Q: What chemical problem does this site on tartrate dehydrogenase decarboxylase from Dothideomycetes pose for a nanobody?

A: The site is largely helical and mixes nonpolar side chains with acidic and basic ones. A binder has to cover the greasy parts while accommodating the charges beside them. Every structure and every verdict on binding here comes from computation, not experiment.

Q: Residues are numbered sequentially along each chain, without an antibody numbering scheme.

The target is: MPRAPTHMIEVIGEPNRSASIRMSNYNGSAKSSEKKGDVPQDDVRELMSLVSSLRGFPSHPSKDVYGLDTKISLNTMEIQWSNEEDDAAMQGGELAGEQKDEFKRIVESVEALGRQFARQDSAV

The starting nanobody is: QVQLVESGGGLVQAEGSLRLSCLVSGDVRRPLIMGWYRQAPGKQREFVARIFFDGSTKYADSVRGRFTISKDNSKKTLYLQMGSLQPEDTAVYYCRLESSGNYWGQGTQVTVSS

Predicted starting complex, target first:
Amino acid sequence: MPRAPTHMIEVIGEPNRSASIRMSNYNGSAKSSEKKGDVPQDDVRELMSLVSSLRGFPSHPSKDVYGLDTKISLNTMEIQWSNEEDDAAMQGGELAGEQKDEFKRIVESVEALGRQFARQDSAV
Amino acid sequence: QVQLVESGGGLVQAEGSLRLSCLVSGDVRRPLIMGWYRQAPGKQREFVARIFFDGSTKYADSVRGRFTISKDNSKKTLYLQMGSLQPEDTAVYYCRLESSGNYWGQGTQVTVSS
């Protein structure tokens, strides 16, 4: 049974354009608060450059292989990836330290984008 | 092209201070992440500090409270203020542009004498 998140950050948009960003908190399955905003095109481009490295990184459906208790779901025209997918890379592959650090940098960058741009309270 | 040039390294006595600078040149607008790493002789390169575009920071446990990362966007410069230096801080220090093409500087030597 997948765990429900306590908070979520979503960045949704088109290539080479600004994107919407939402930060949500949850109480169980119910959303308890949400903030929203827009990420400028230049920052979207930097984020896309950063996340492109996730192609082919190890994933595991239930084991926290990156050690951050965090799920990334990346879905673009070029890349569909999640650290919680069921694939062969989990079958005894060792996670490189650089891959752990890259995953962490992506998490922290998305958190920073949320802090900067998701500032408008929205109805839940 | 993008270049990163570190400066400010040198020899300093224990408990002393140094400020490292990293000048970023080239077509770089506002990187999401910049950071400092270091490599001591015979060891793997390790993370020291990073700063995000919103000004938030993260530090390795070994330097927390002694080192401060900062940036000046108008000068395209990343800084590392190092205080209470100890011999184990001896290393080559590298700046890194961690999001926009993943560029590294050439490194600057810091040597802390006991």

What happens when the binder's Leu32, in CDR1, goes to Pro?

A: Leu32 rests against the target's Glu46 and Leu47. With Pro, the modelled interface deteriorates sharply, and no reliable pose emerges. Proline probably offers too little reach and constrains the loop's backbone.

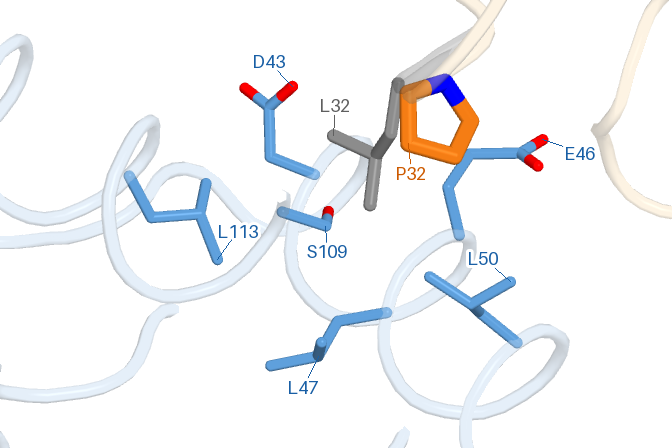
Leu32 to Pro near the target's Glu46 and Leu47, with the old side chain gray, the new one orange and target residues blue. Here and below, any dashes link polar atoms that lie close in one sampled model; the discussion ignores those that don't recur across predictions.

Q: What about Phe53 to Trp, in CDR2?

A: Phe53 lies against the target's Ala112, Leu113, Gln116 and Phe117. The variant scores below the parent sequence, meaning the best design so far. Trp keeps three of these contacts but loses Ala112, while the binder's Leu32 reaches the target's Leu113. The larger ring may be too bulky to settle against the helix.

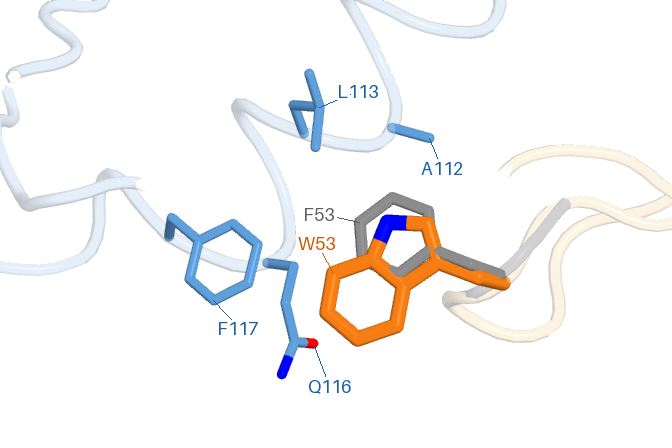
Phe53 to Trp, with the target's Ala112, Leu113, Gln116 and Phe117.

Q: And Phe52 to His, Asp54 to Met and Arg96 to Trp together?

A: In CDR2, Phe52 covers the target's Glu108, Ser109 and Ala112, while Asp54 touches Ala112 and forms a salt bridge with Arg115. Arg96, in CDR3, sits near the target's like-charged Arg105. This trial scores far below the parent sequence and yields no dependable pose. Losing the phenyl ring or the salt bridge could be responsible, but the effects cannot be separated.

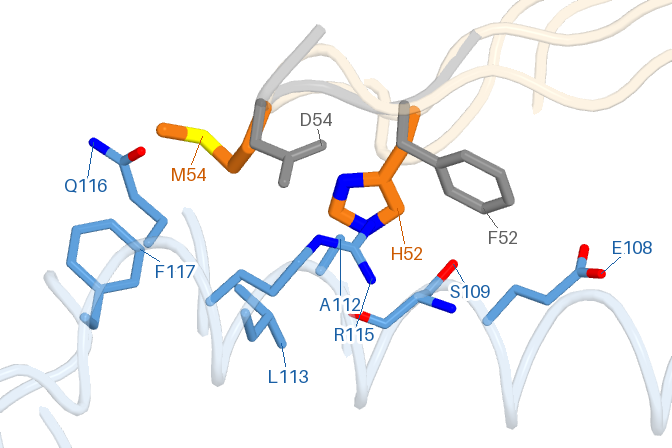
Asp54 to Met and Phe52 to His, laid onto the earlier pose beside the target's Glu108, Ala112 and Arg115.

Q: How does Arg30 to Tyr fare with Ser99 to Met and Ser100 to Arg?

A: Arg30, in CDR1, pairs with the target's Asp43. In CDR3, Ser99 makes a backbone hydrogen bond with the target's Ser49, and Ser100 hydrogen-bonds to Glu46. The modelled interface deteriorates greatly, leaving the binder's placement uncertain. A lost charge pair or crowding by the longer CDR3 side chains may contribute.

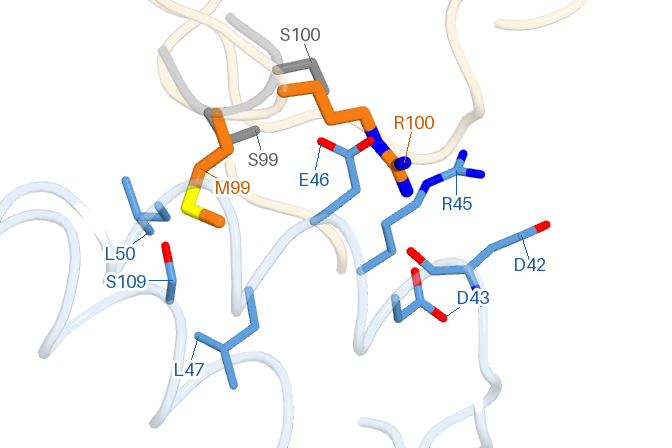
Ser99 to Met and Ser100 to Arg, laid onto the earlier pose near the target's Glu46 and Leu50.

Q: What does Ser56 to Arg do?

A: This CDR2 serine hydrogen-bonds to the target's Arg115. The substitution scores far below the parent sequence, with no trustworthy pose. A plausible reason is that it replaces a hydrogen-bond acceptor with a long positive side chain, right beside another positive charge.

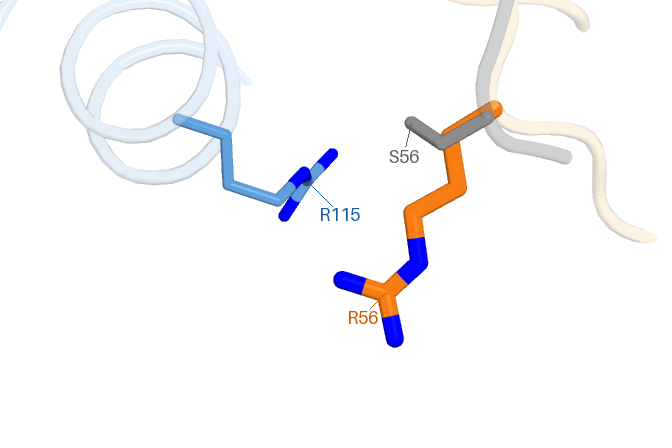
Ser56 to Arg beside the target's Arg115.

Q: Suppose Ile33 goes to Thr, Ser56 to Gly and Ser99 to Gly?

A: Ile33, in CDR1, contacts the target's Leu50, Arg105 and Ser109, and the serines bond to its Arg115 and Ser49, respectively. The modelled interface deteriorates severely, and the prediction settles on no firm pose. Thr removes nonpolar surface, while the glycines remove hydroxyls and may loosen their loops. Any of these could matter.

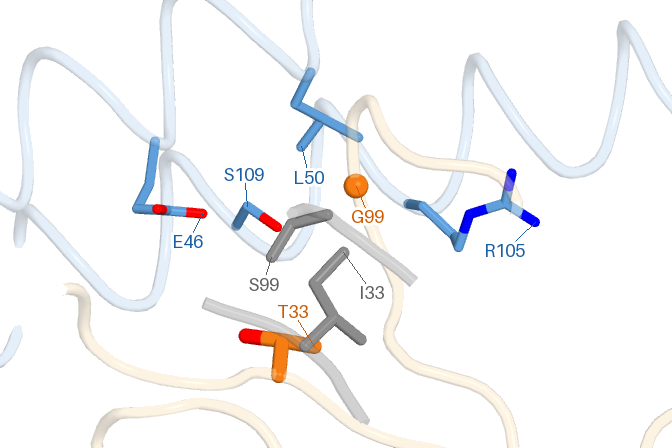
Ser99 to Gly and Ile33 to Thr, laid onto the earlier pose with the target's Glu46, Leu50, Arg105 and Ser109.

Q: What about Phe53 to Ile?

A: The ring being replaced touches the target's Ala112, Leu113, Gln116 and Phe117. The modelled interface improves, and Ile53 joins the parent sequence. Ile retains all but Gln116, while the binder's Leu32 gains contact with Leu113 and its Asp54 leans against Arg115. Bonds from framework Tyr37 and CDR2 Arg50 to the target's Asp101 disappear. The more compact side chain may let the loops seat better on the nonpolar patch, outweighing that loss.

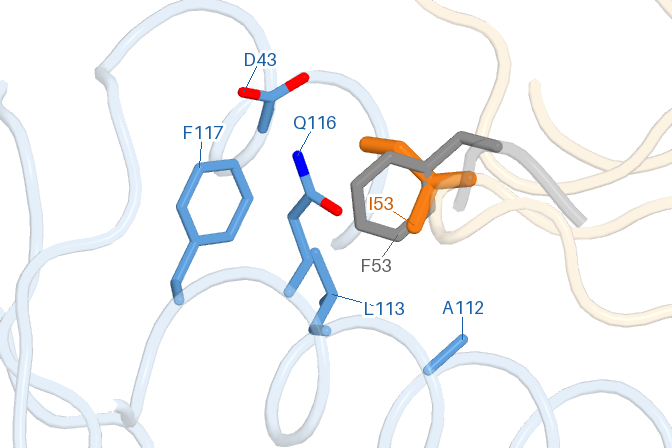
Phe53 to Ile, with the target's Ala112, Leu113, Gln116 and Phe117.

Q: And Ser100 to Asn?

A: In the current parent sequence, Ser100 only grazes the target's Glu46 and Ser49. The variant scores above it, so Asn100 is carried forward. Asn touches the same residues just as lightly, although the binder's Leu32 gains a backbone hydrogen bond with Glu46. The contacts at position 100 do not explain the gain.

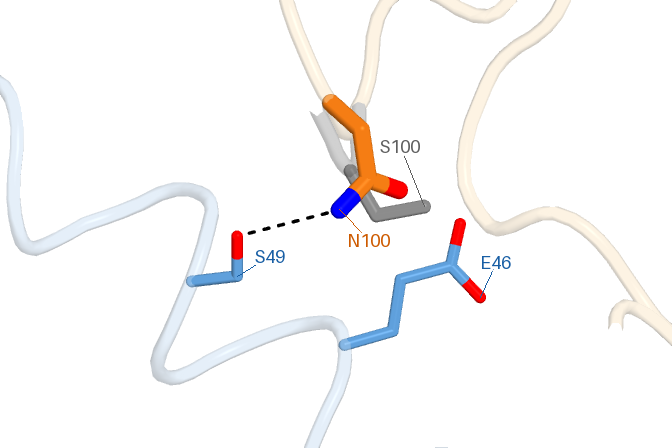
Ser100 to Asn near the target's Glu46 and Ser49.

Q: How does Phe52 to Asn compare?

A: Phe52 spans the target's Glu108, Ser109 and Ala112. With Asn, the modelled interface deteriorates markedly. Only the Ala112 contact survives at this position. The binder's Arg50 gains a salt bridge with Glu108, but Leu32 loses its backbone bond and Glu98 its packing against the target's Arg105. A small amide probably cannot replace the ring's broad cover of the helix.

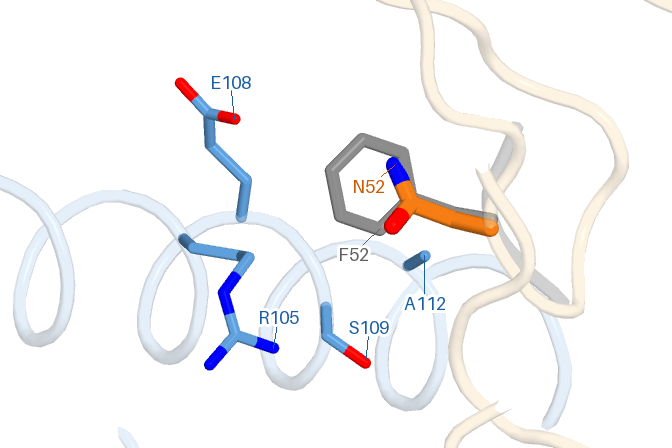
Phe52 to Asn, with the target's Glu108, Ser109 and Ala112.

Q: What happens with Leu32 to Lys?

A: Leu32 now nestles against the target's Glu46, Leu47 and Leu113, with its backbone bonded to Glu46. Lys scores far below the parent sequence and gives no convincing pose. Despite the nearby acid, the two target leucines likely make this a poor place to bury a charge.

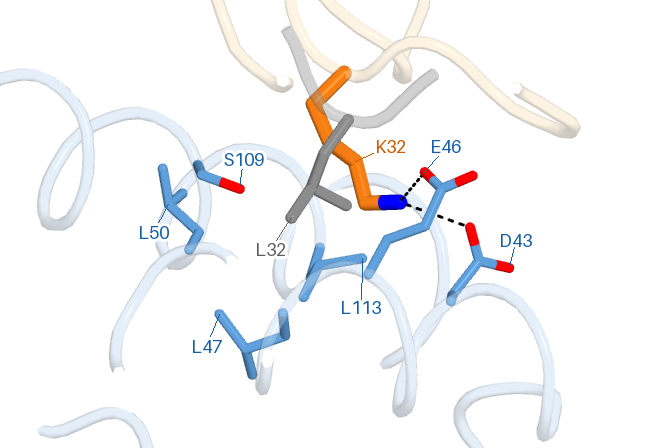
Leu32 to Lys among the target's Glu46, Leu47 and Leu113.

Q: And Ser99 to Asp?

A: In the parent sequence, Ser99 touches and hydrogen-bonds to the target's Glu46. The variant scores about level and is not adopted. Asp sits close to that like charge, and the binder's Leu32 loses its backbone bond and its contact with Leu113. New contacts, from the binder's Arg29 to the target's Asp42 and from Asn100 to Ser49, may compensate.

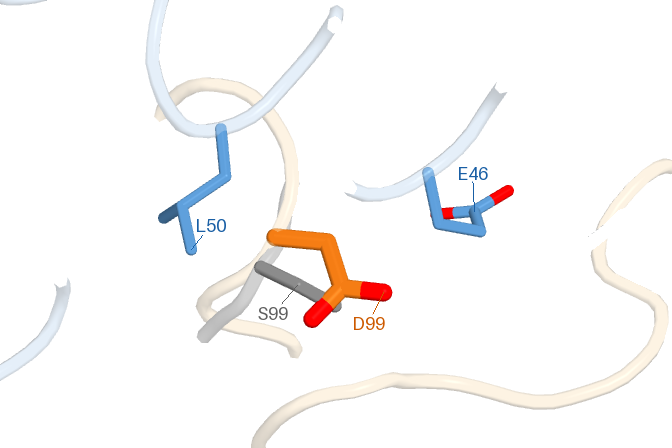
Ser99 to Asp beside the target's Glu46 and Leu50.

Q: What about Arg30 to His, Leu32 to Tyr and Phe52 to Trp?

A: Arg30 pairs with the target's Asp43, Leu32 meets Glu46, Leu47 and Leu113, and Phe52 covers Glu108, Ser109 and Ala112. Here the modelled interface deteriorates steeply, with no credible pose. His is mostly uncharged and may forfeit the salt bridge, while the larger aromatics could crowd the site. No single substitution can be blamed.

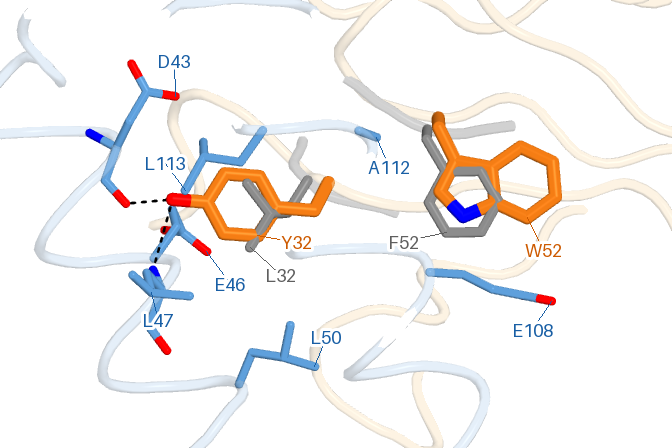
Leu32 to Tyr and Phe52 to Trp, with the target's Glu46, Leu47, Glu108, Ala112 and Leu113.

Q: What does Ile53 to Val do?

A: In the current model, Ile53 sits against the target's Ala112 and Leu113. Val scores far below the parent sequence. It touches both residues still, but the binder loses Leu32's backbone bond, Arg50's packing against Arg105 and Phe52's contact with Ser109. Being one carbon shorter, Val may underfill the space and shift its neighbours.

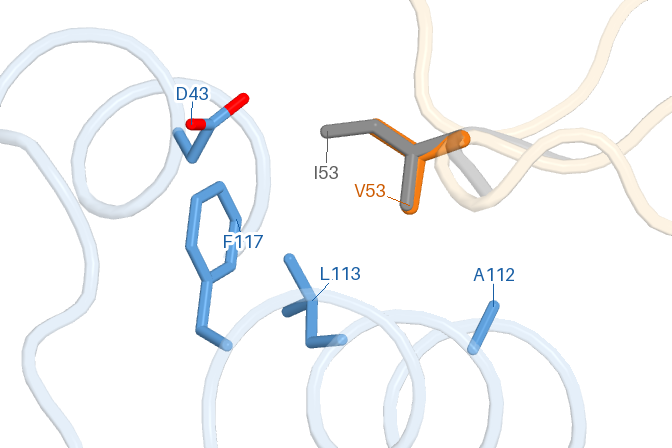
Ile53 to Val near the target's Ala112, Leu113 and Phe117.

Q: And Asn100 to Arg?

A: Asn100 brushes the target's Glu46 and Ser49. The modelled interface is essentially unchanged, and Asn stays. Arg forms a salt bridge with Glu46, while the binder's Leu32 loses its backbone bond to that residue. The two may offset each other, and a charge pair at the rim often adds little because it competes with water.

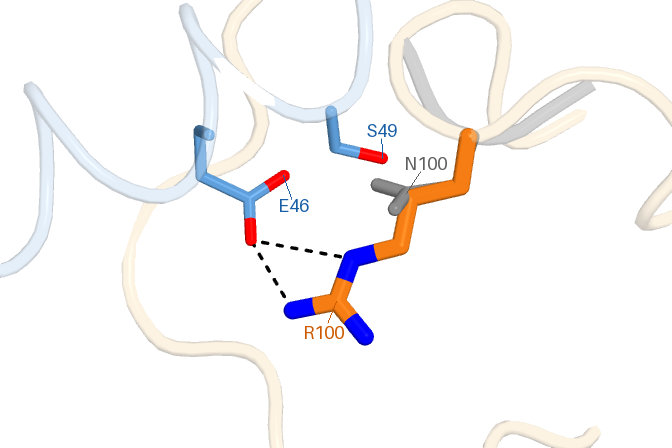
Asn100 to Arg, with the target's Glu46 and Ser49.

Q: How does Ile53 to Thr fare?

A: Ile53 supplies nonpolar contact with the target's Ala112 and Leu113. With Thr, the modelled interface deteriorates substantially. Thr keeps both contacts and adds a hydrogen bond to the target's Gln116. The binder's Arg29 reaches Asp42, but Leu32 loses its backbone bond. As with Val, there seems to be too little nonpolar bulk, and a hydrogen bond does not make up for it.

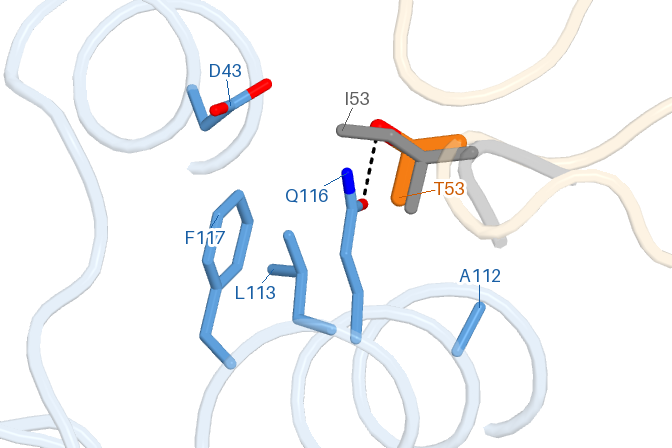
Ile53 to Thr, with the target's Ala112, Leu113 and Gln116.

Q: What about Pro31 to Ile, Leu32 to Phe and Ile33 to Leu, all in CDR1?

A: Pro31 scarcely meets the target's Glu46. Leu32 contacts Glu46, Leu47 and Leu113, and Ile33 contacts Leu50, Arg105 and Ser109. The variant scores above the parent sequence, and all three substitutions are kept. Ile31 makes no consistent contact, Phe32 loses the backbone bond but extends its packing to Asp43, and Leu33 touches only Leu50. The binder's Arg29 reaches Asp42, and Ser99 gains a backbone bond with Ser49. The reshaped loop may fill the space between the target's leucines better, though the credit belongs to the group.

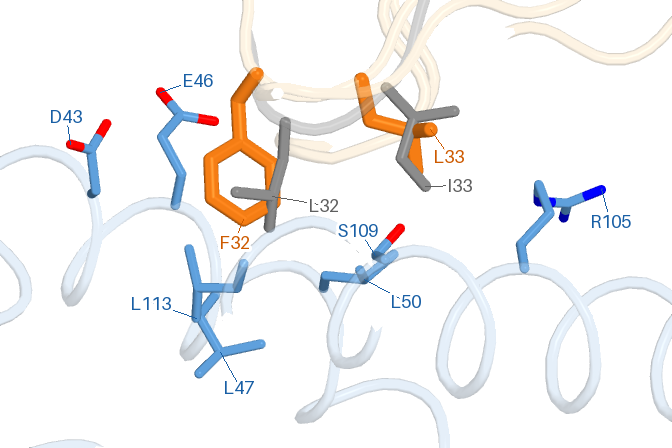
Leu32 to Phe and Ile33 to Leu, with the target's Asp43, Glu46, Leu47, Leu50 and Leu113.

Q: Which design is best overall?

A: The one carrying Ile31, Phe32, Leu33, Ile53 and Asn100. It scores far above the starting nanobody, and its interface is predicted with confidence.

Its sequence is: QVQLVESGGGLVQAEGSLRLSCLVSGDVRRIFLMGWYRQAPGKQREFVARIFIDGSTKYADSVRGRFTISKDNSKKTLYLQMGSLQPEDTAVYYCRLESNGNYWGQGTQVTVSS

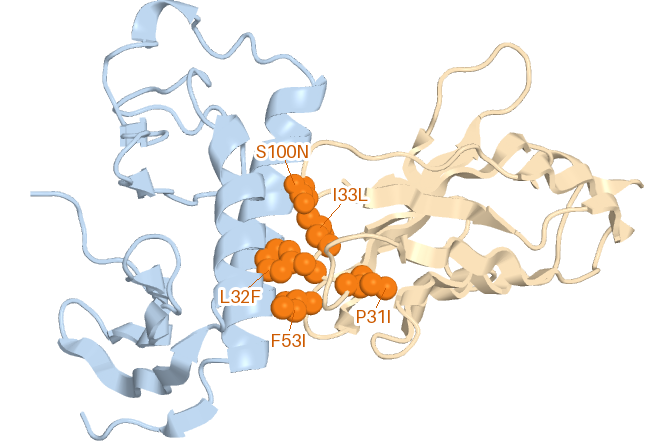
The final complex, with the target pale blue, the binder pale orange and side chains that differ from the start as orange spheres.

Q: What does this target want from a binder?

A: The predictions favor a closely fitted nonpolar core. Binder position 32 suits Leu or, in the reshaped loop, Phe against the target's Leu47 and Leu113, with an aliphatic residue at 33 covering Leu50. Phe52 lies along the target's Glu108, Ser109 and Ala112. Position 53 prefers Ile against Ala112, Leu113 and Phe117, with Phe and Trp apparently too large and Val and Thr too small.

Around that core, the best model pairs the binder's Arg29 and Arg30 with the target's Asp42 and Asp43, Asp54 and Ser56 with Arg115, Lys58 with Glu108, and Glu98 with Arg105, though most of these pairings are not tested singly. The CDR3 rim looks more tolerant, accepting Ser or Asp at 99 and Asn or Arg at 100.

The predictions argue against Pro or Lys at 32, a small polar residue at 52 and Arg at 56. Above all, they disfavor giving up nonpolar fit in the core for an extra polar bond.